Q: The target is a retrotransposon gag domain-containing protein from Sesamum, possibly just one domain of it.

Target sequence: MADELPLNLKEPNLPKYDGTTDPQEHLSCFENIALLHRYTAGVKCRVFVNTFTRLAQQWFNQLPSGSIRSFGEFWSLFLHHFASSK

Starting minibinder: PSPEEMRRRRKRNADQIMNQFYAMRREIERDPSLRREYLEELYEKIAVIDNLLSSEYVSEETKERLRRAKEEIERLAAQ

Here is the predicted structure of the unmutated complex.
């Protein structure tokens, strides 16, 4: 049985995303964790962005304020930017 | 990763997203008021499916399943 998560961190040991690896795999891993912990939409966004380092963090910081109206739009932008579609 | 490994990953990704939707659909069938609660997640699933539909590593058989799932999601979200 899983122990309780630390309250002040709220994030379990999530893999970080540096912008160079397979973004679909990162998103799939995150979705499984989000389902397990029953994150609300606002919590999901905050936790997902907190996995970003290096190139992913730079990309996120360059997004125009208010340009993303929903998490569906955010997932689409993320995948479009980092995914290899080959 | 090799093309074969990428194909395995994309199949797994597709199965996961469709199974997540089927579970949500069952919950909404039992309690229709949950549809409004799940709207944002339904649109999130559409975004992931669209990316998978554009992948060269997803088989045409799997793309057909994804298209059908997407149509169902769109109908459910539009109610």
């Amino acid at each position: 049985m899983a122990d309780e998560l630390p309250l002040n961190l709220k994030e379990p040991n999530l893999p970080k995303y540096d912008g160079t690896t397979d973004p679909q795999e990162h998103l799939s891993c995150f979705e499984n964790i989000a389902l397990l912990h029953r994150y609300t939409a606002g919590v999901k966004c905050r936790v997902f962005v907190n996995t970003f380092t290096r190139l992913a963090q730079q990309w996120f910081n360059q997004l125009p304020s208010g340009s993303i109206r929903s998490f569906g739009e955010f997932w689409s932008l993320f995948l479009h930017h980092f995914a290899s579609s080959k | 990763p090799s093309p074969e490994e990428m194909r395995r990953r994309r199949k797994r990704n597709a199965d996961q997203i469709m199974n997540q939707f089927y579970a949500m659909r069952r919950e909404i069938e039992r309690d229709p008021s949950l549809r409004r609660e799940y709207l944002e997640e339904l649109y999130e699933k559409i975004a992931v499916i669209d990316n998978l539909l554009s992948s060269e590593y997803v088989s045409e058989e799997t793309k057909e399943r994804l298209r059908r799932a997407k149509e169902e999601i769109e109908r459910l979200a539009a109610q």

A: All structures and binding effects described here are computed predictions, and none is a measurement.

Q: The first step makes two binder mutations, E44Q and A77L. E44, in helix 2, forms a salt bridge with the target's K44 and lies against its F71 and W75, but is also near its negative E31. A77, in helix 3, has no steady contact with the target. What happens?

A: Predicted affinity is much higher, and both mutations are carried forward. Q44 hydrogen-bonds to the target's E31 and K44 and still rests on W75, while L77 makes no steady contact. A neutral amide can partner both charges without repelling either, which probably helps, although the two mutations are not tested separately.

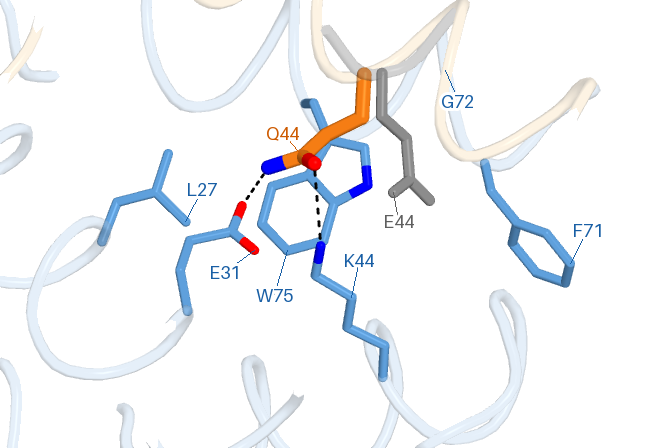
E44Q among the target's L27, E31, K44, F71, G72 and W75, with the old side chain gray, the new one orange and target residues blue. Throughout, dashed lines are the polar contacts of just the one model drawn; the text follows the consensus of the predictions, so the two can differ.

Q: The binder's E41, in helix 2, also has a salt bridge to the target's K44 and sits near its E31. What does E41F do?

A: It is predicted to be very damaging, and the binder can no longer be placed reliably. Losing the salt bridge and putting a bulky ring among charges may outweigh any relief from repulsion. E41 stays.

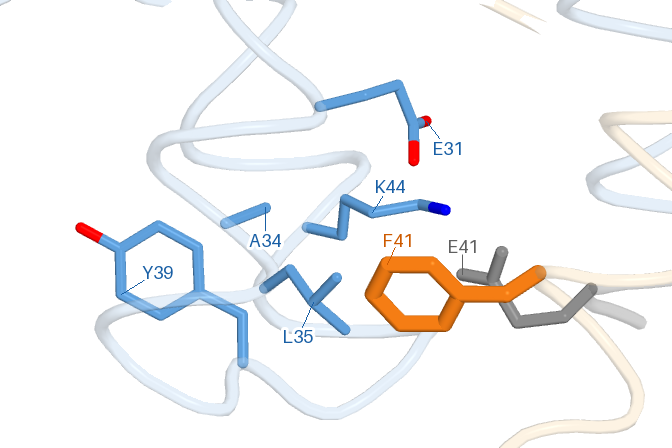
E41F with the target's E31, A34, L35, Y39 and K44.

Q: In binder helix 1, M6 only grazes the target's D22. How does M6F fare?

A: It is superior by the score and joins the best design so far. F6 lies against the target's K86, as the binder's R10 now does too, and the binder's S55 gains a hydrogen bond to the backbone of target S85. The ring may give the lysine's long side chain a broader surface to rest on.

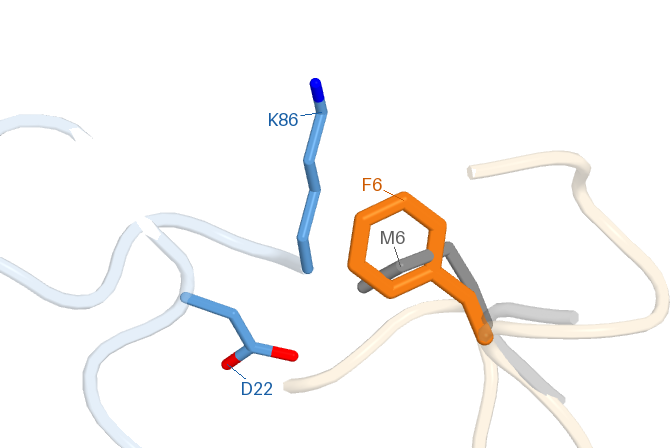
M6F beside the target's D22 and K86.

Q: S55, in a binder loop, hydrogen-bonds to the backbone of the target's S85 and K86. What about S55D?

A: Predicted affinity is far lower, with no dependable binding arrangement, so serine is kept. Its hydroxyl can donate a hydrogen bond to a backbone oxygen, whereas a charged aspartate cannot and may be repelled.

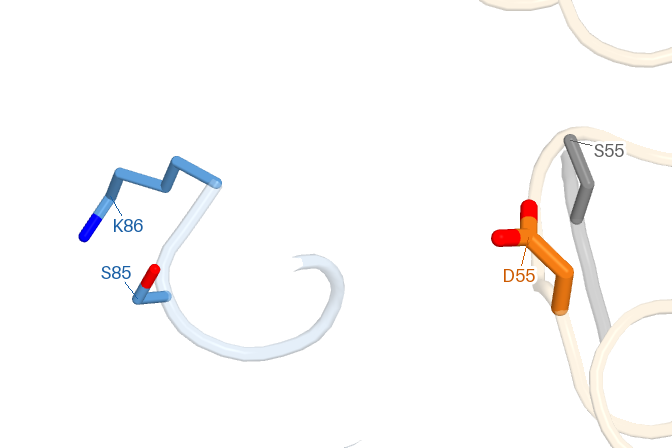
S55D next to the target's S85 and K86.

Q: N13, in binder helix 1, hydrogen-bonds to the target's E25. What follows from N13R?

A: The mutation is predicted to be advantageous and is carried forward. R13 forms a salt bridge with the target's E31, hydrogen-bonds to Q24 and lies along S28. The binder's N51 gains a hydrogen bond to the backbone of target S84, though F6 loosens from K86 and the binder's Q16 loses some contact with S28. Arginine's reach and positive charge seem to suit this acidic face.

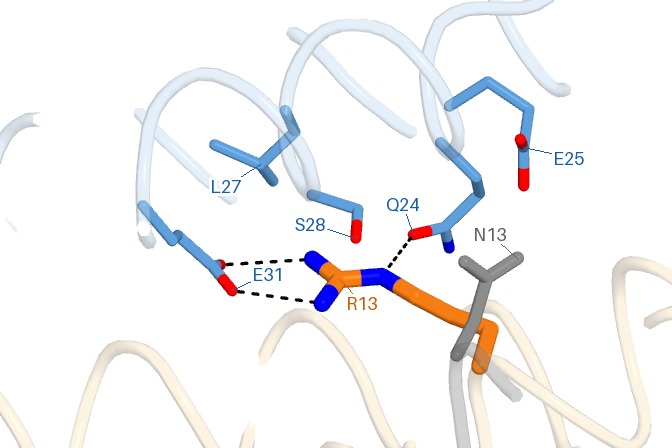
N13R with the target's Q24, E25, L27, S28 and E31.

Q: The binder's F6 now just brushes the target's D22 and K86. How does F6W compare?

A: It is predicted to be tolerated, with no clear gain, so F6 remains. W6 rests against both target residues, but the binder's Q44 loses its hydrogen bond to target E31. These effects may cancel, and either ring appears acceptable here.

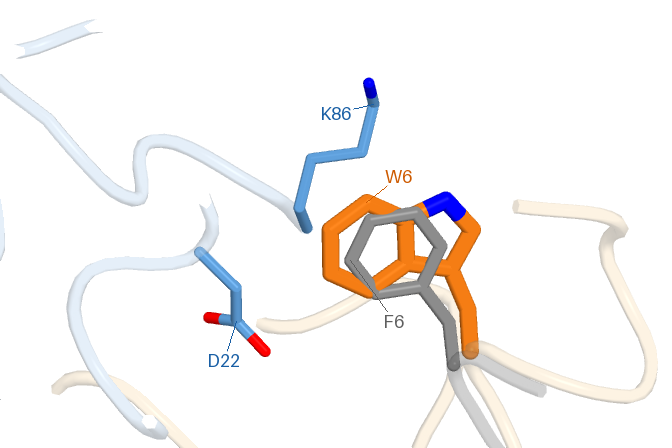
F6W beside the target's D22 and K86.

Q: L52, in binder helix 2, makes only light contact with the target's Q24. What is the result of L52Y?

A: The variant is far inferior by the score, and its position on the target becomes uncertain. So slight a contact does not explain this. Tyrosine may crowd the interface or disturb the binder's own core. Leucine is retained.

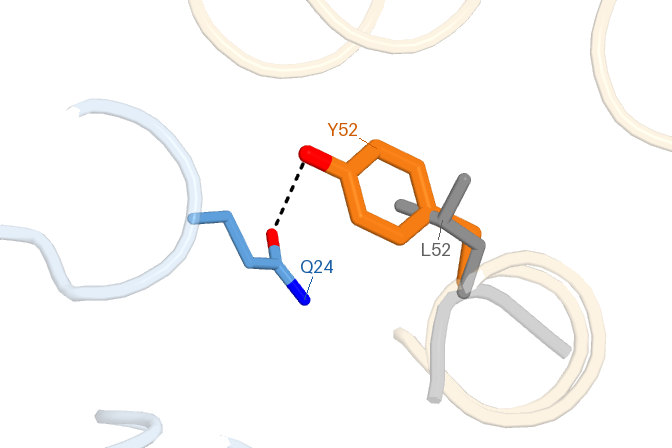
L52Y near the target's Q24.

Q: The binder's E40, in helix 2, leans on the target's A41 and F71. What does E40I bring?

A: Much lower predicted affinity, so E40 stays. I40 touches the same nonpolar residues, and farther along the helix N51 loses its bond to the backbone of target S84. The local contacts do not account for the drop.

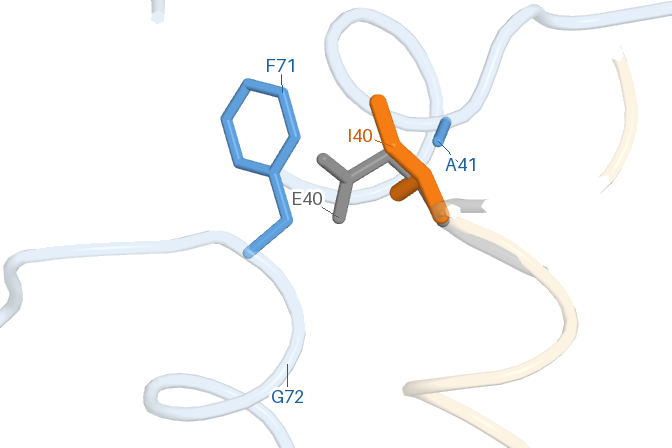
E40I with the target's A41, F71 and G72.

Q: A47, in the same binder helix, sits against the target's W75 and S76. And with A47L?

A: This is predicted to be strongly damaging and is not kept. L47 touches the target's G72 and S76 but leaves W75. Although the binder's Q16 gains a hydrogen bond to target N32, its E40 comes away from A41 and F71, and its Q44 loses the bond to E31. The larger side chain probably wedges helix 2 off a closely fitting surface.

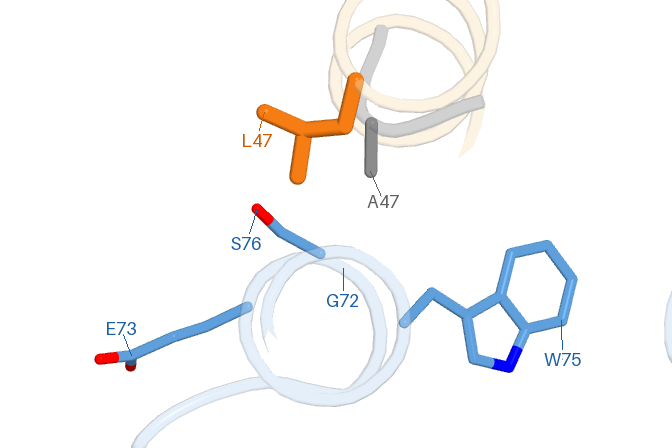
A47L with the target's G72, E73, W75 and S76.

Q: The next step pairs F6L with Q44M in the binder. F6 lightly touches the target's D22 and K86, while Q44 hydrogen-bonds to its E31 and K44 and rests on W75. How does the pair do?

A: By the score it is far inferior, and neither mutation is adopted. The binder docks differently, with L6 making no steady contact and M44 lying against the target's C45, I68, F71 and F74. Methionine cannot reproduce the amide's hydrogen bonds, which may release the earlier arrangement, but F6L could also contribute.

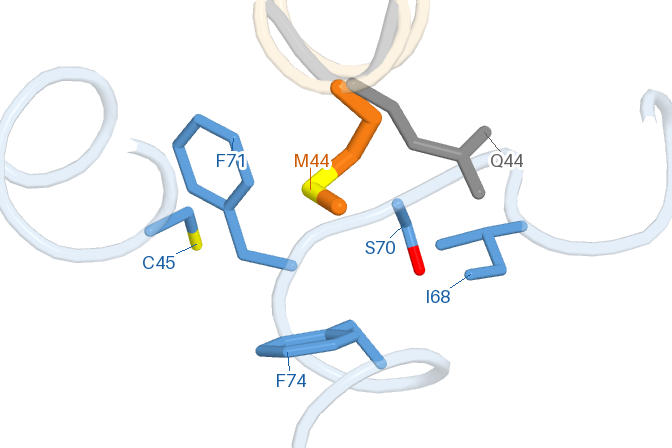
Q44M with the target's C45, I68, S70, F71 and F74, the old binder laid onto the new pose.

Q: R9, in binder helix 1, makes a salt bridge with the target's D22 and lies against its E25. What does R9Y do?

A: Predicted affinity is far lower, and no reliable complex emerges. Tyrosine lacks the positive charge that presumably holds the helix to these acidic residues, so R9 stays.

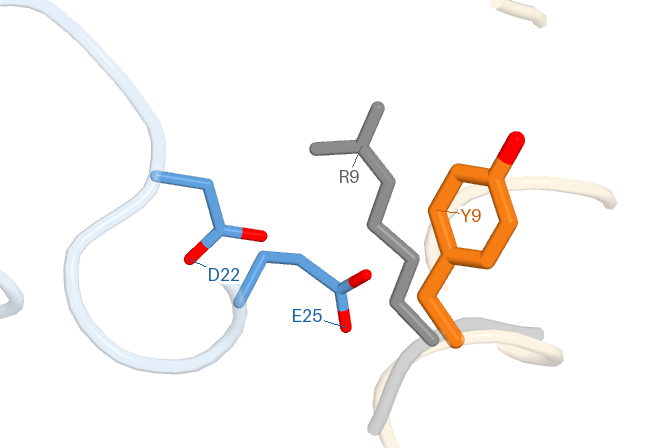
R9Y near the target's D22 and E25, the variant laid onto the earlier design's pose.

Q: One helical turn along, the binder's R12 has a salt bridge to the target's E25. What about R12S?

A: Predicted affinity is essentially unchanged, and the best design so far keeps R12. S12 has no steady target contact, so this salt bridge seems dispensable. It may be exposed to water, where a charge pair contributes little.

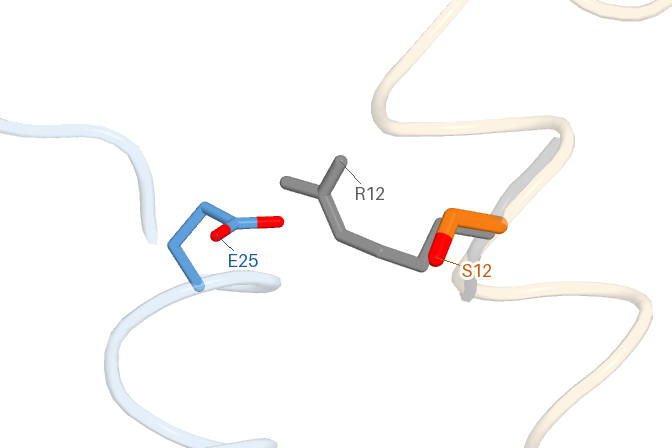
R12S beside the target's E25.

Q: Back at the binder's Q44, which links the target's E31 and K44 and touches W75, how does Q44F turn out?

A: It is predicted to be severely damaging, leaving the binding arrangement unresolved. A ring might seem a good partner for W75, but it is bulky and cannot hydrogen-bond to the charged pair. As a lone mutation, it supports the idea that this site needs a polar group. Q44 is retained.

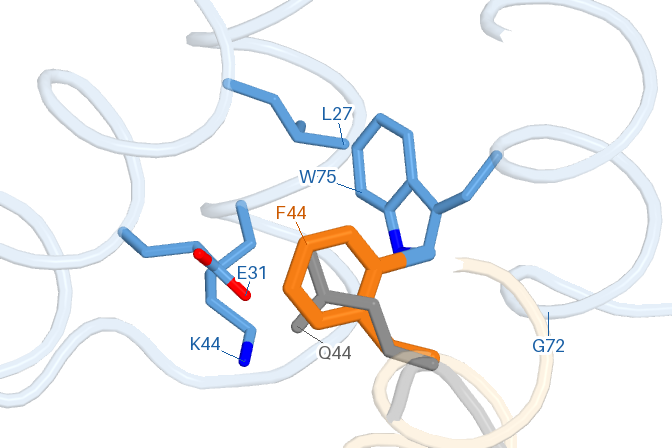
Q44F among the target's L27, E31, K44, G72 and W75.

Q: What if the binder's E40, resting on the target's A41 and F71, is changed by E40R?

A: That variant is much inferior by the score and is set aside. As with isoleucine, the local contacts persist and the binder's N51 loses its bond to the backbone of target S84. Both replacements remove a negative charge, which may matter, but the contacts offer no clear explanation.

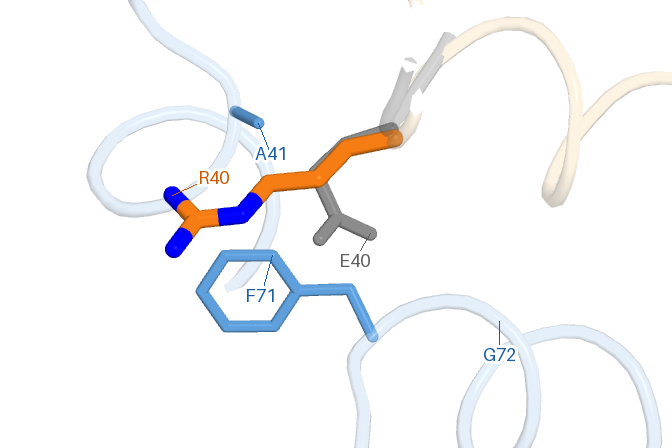
E40R with the target's A41, F71 and G72.

Q: Another step combines Q16Y and Q44V. Q16, in binder helix 1, hydrogen-bonds to the target's S28, and Q44 bonds to its E31 and K44 while touching W75. What is the outcome?

A: Together they give far lower predicted affinity and no trustworthy placement, so both glutamines stay. Valine is short and nonpolar, and tyrosine may be too large beside S28, but their effects cannot be separated.

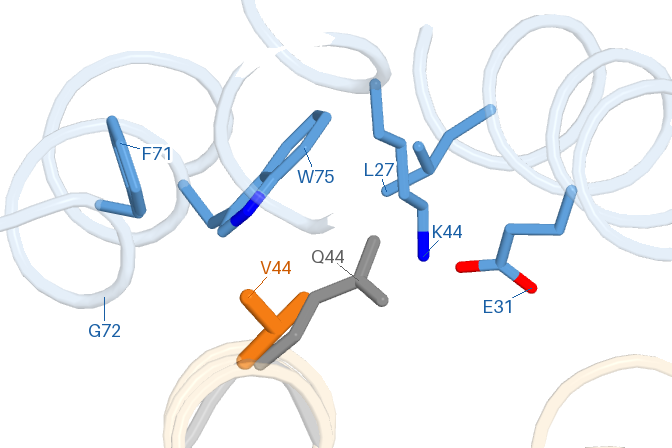
Q44V with the target's L27, E31, K44, F71, G72 and W75, the variant laid onto the earlier design's pose.

Q: The binder's R13 pairs with the target's E31, hydrogen-bonds to its Q24 and lies along S28. How does R13W fare?

A: It is predicted to be highly damaging and is dropped. W13 settles against the target's Q24, L27 and L79, but the salt bridge is gone. The binder's V48 loses contact with L79, and its N51 with the S84 backbone. Nonpolar surface apparently cannot replace the charge, and the ring may displace helix 2.

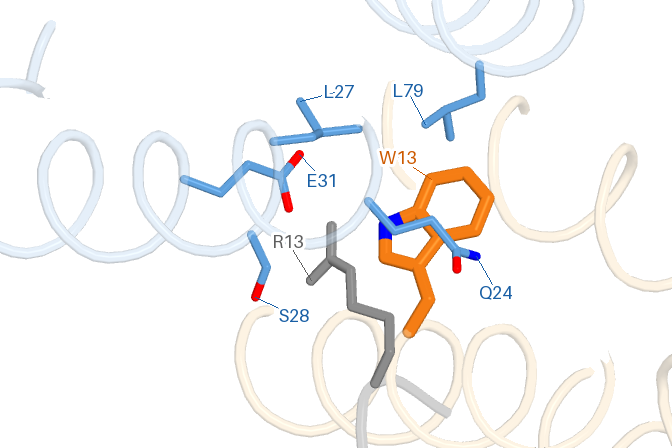
R13W among the target's Q24, L27, S28, E31 and L79.

Q: And R13S, replacing the same arginine that contacts the target's Q24, S28 and E31?

A: Predicted affinity is again much lower, so R13 stays. S13 scarcely reaches S28. The binder's F6 and Q16 gain contacts, but V48 and N51 lose the same ones as with tryptophan. Since asparagine, tryptophan and serine are all inferior by the score, arginine's combination of length and charge is probably what counts.

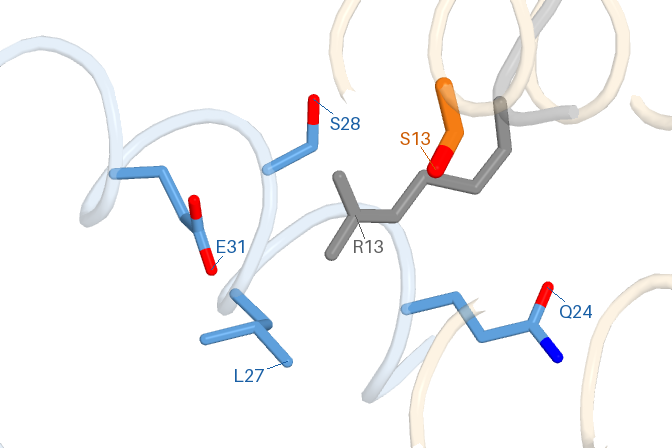
R13S with the target's Q24, L27, S28 and E31.

Q: Which design is best overall?

A: The one carrying M6F, N13R, E44Q and A77L. Its predicted affinity is much higher than that of the starting binder, and its interface is modelled with confidence.

Final sequence: PSPEEFRRRRKRRADQIMNQFYAMRREIERDPSLRREYLEELYQKIAVIDNLLSSEYVSEETKERLRRAKEEIERLLAQ

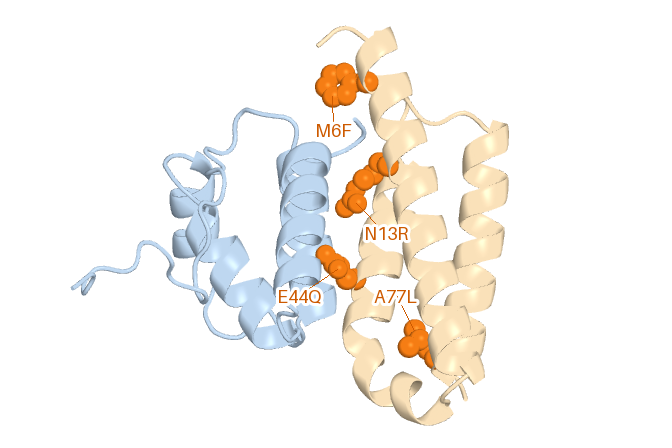
The whole final complex, with the target pale blue, the binder pale orange and the side chains that differ from the start as orange spheres.

Q: What does this target want from a binder?

A: On binder helix 1, the predictions favor long, positive side chains facing the target's acidic residues, especially R9 toward D22 and R13 toward E31. R10 also pairs with D22 but is never varied, while R12 appears optional. An aromatic ring is favored at binder position 6, near the target's K86.

On helix 2, they favor a neutral amide at binder position 44, bridging the target's E31 and K44, and a small residue at 47 against its W75 and S76. They also favor keeping the binder's glutamates at 40 and 41, its leucine at 52, and its loop serine at 55 for bonding to the target backbone.

The predictions argue against trading the key polar contacts at binder positions 9, 13, 41 and 44 for aromatic rings, adding bulk at 47 or 52, and placing a negative charge at 55.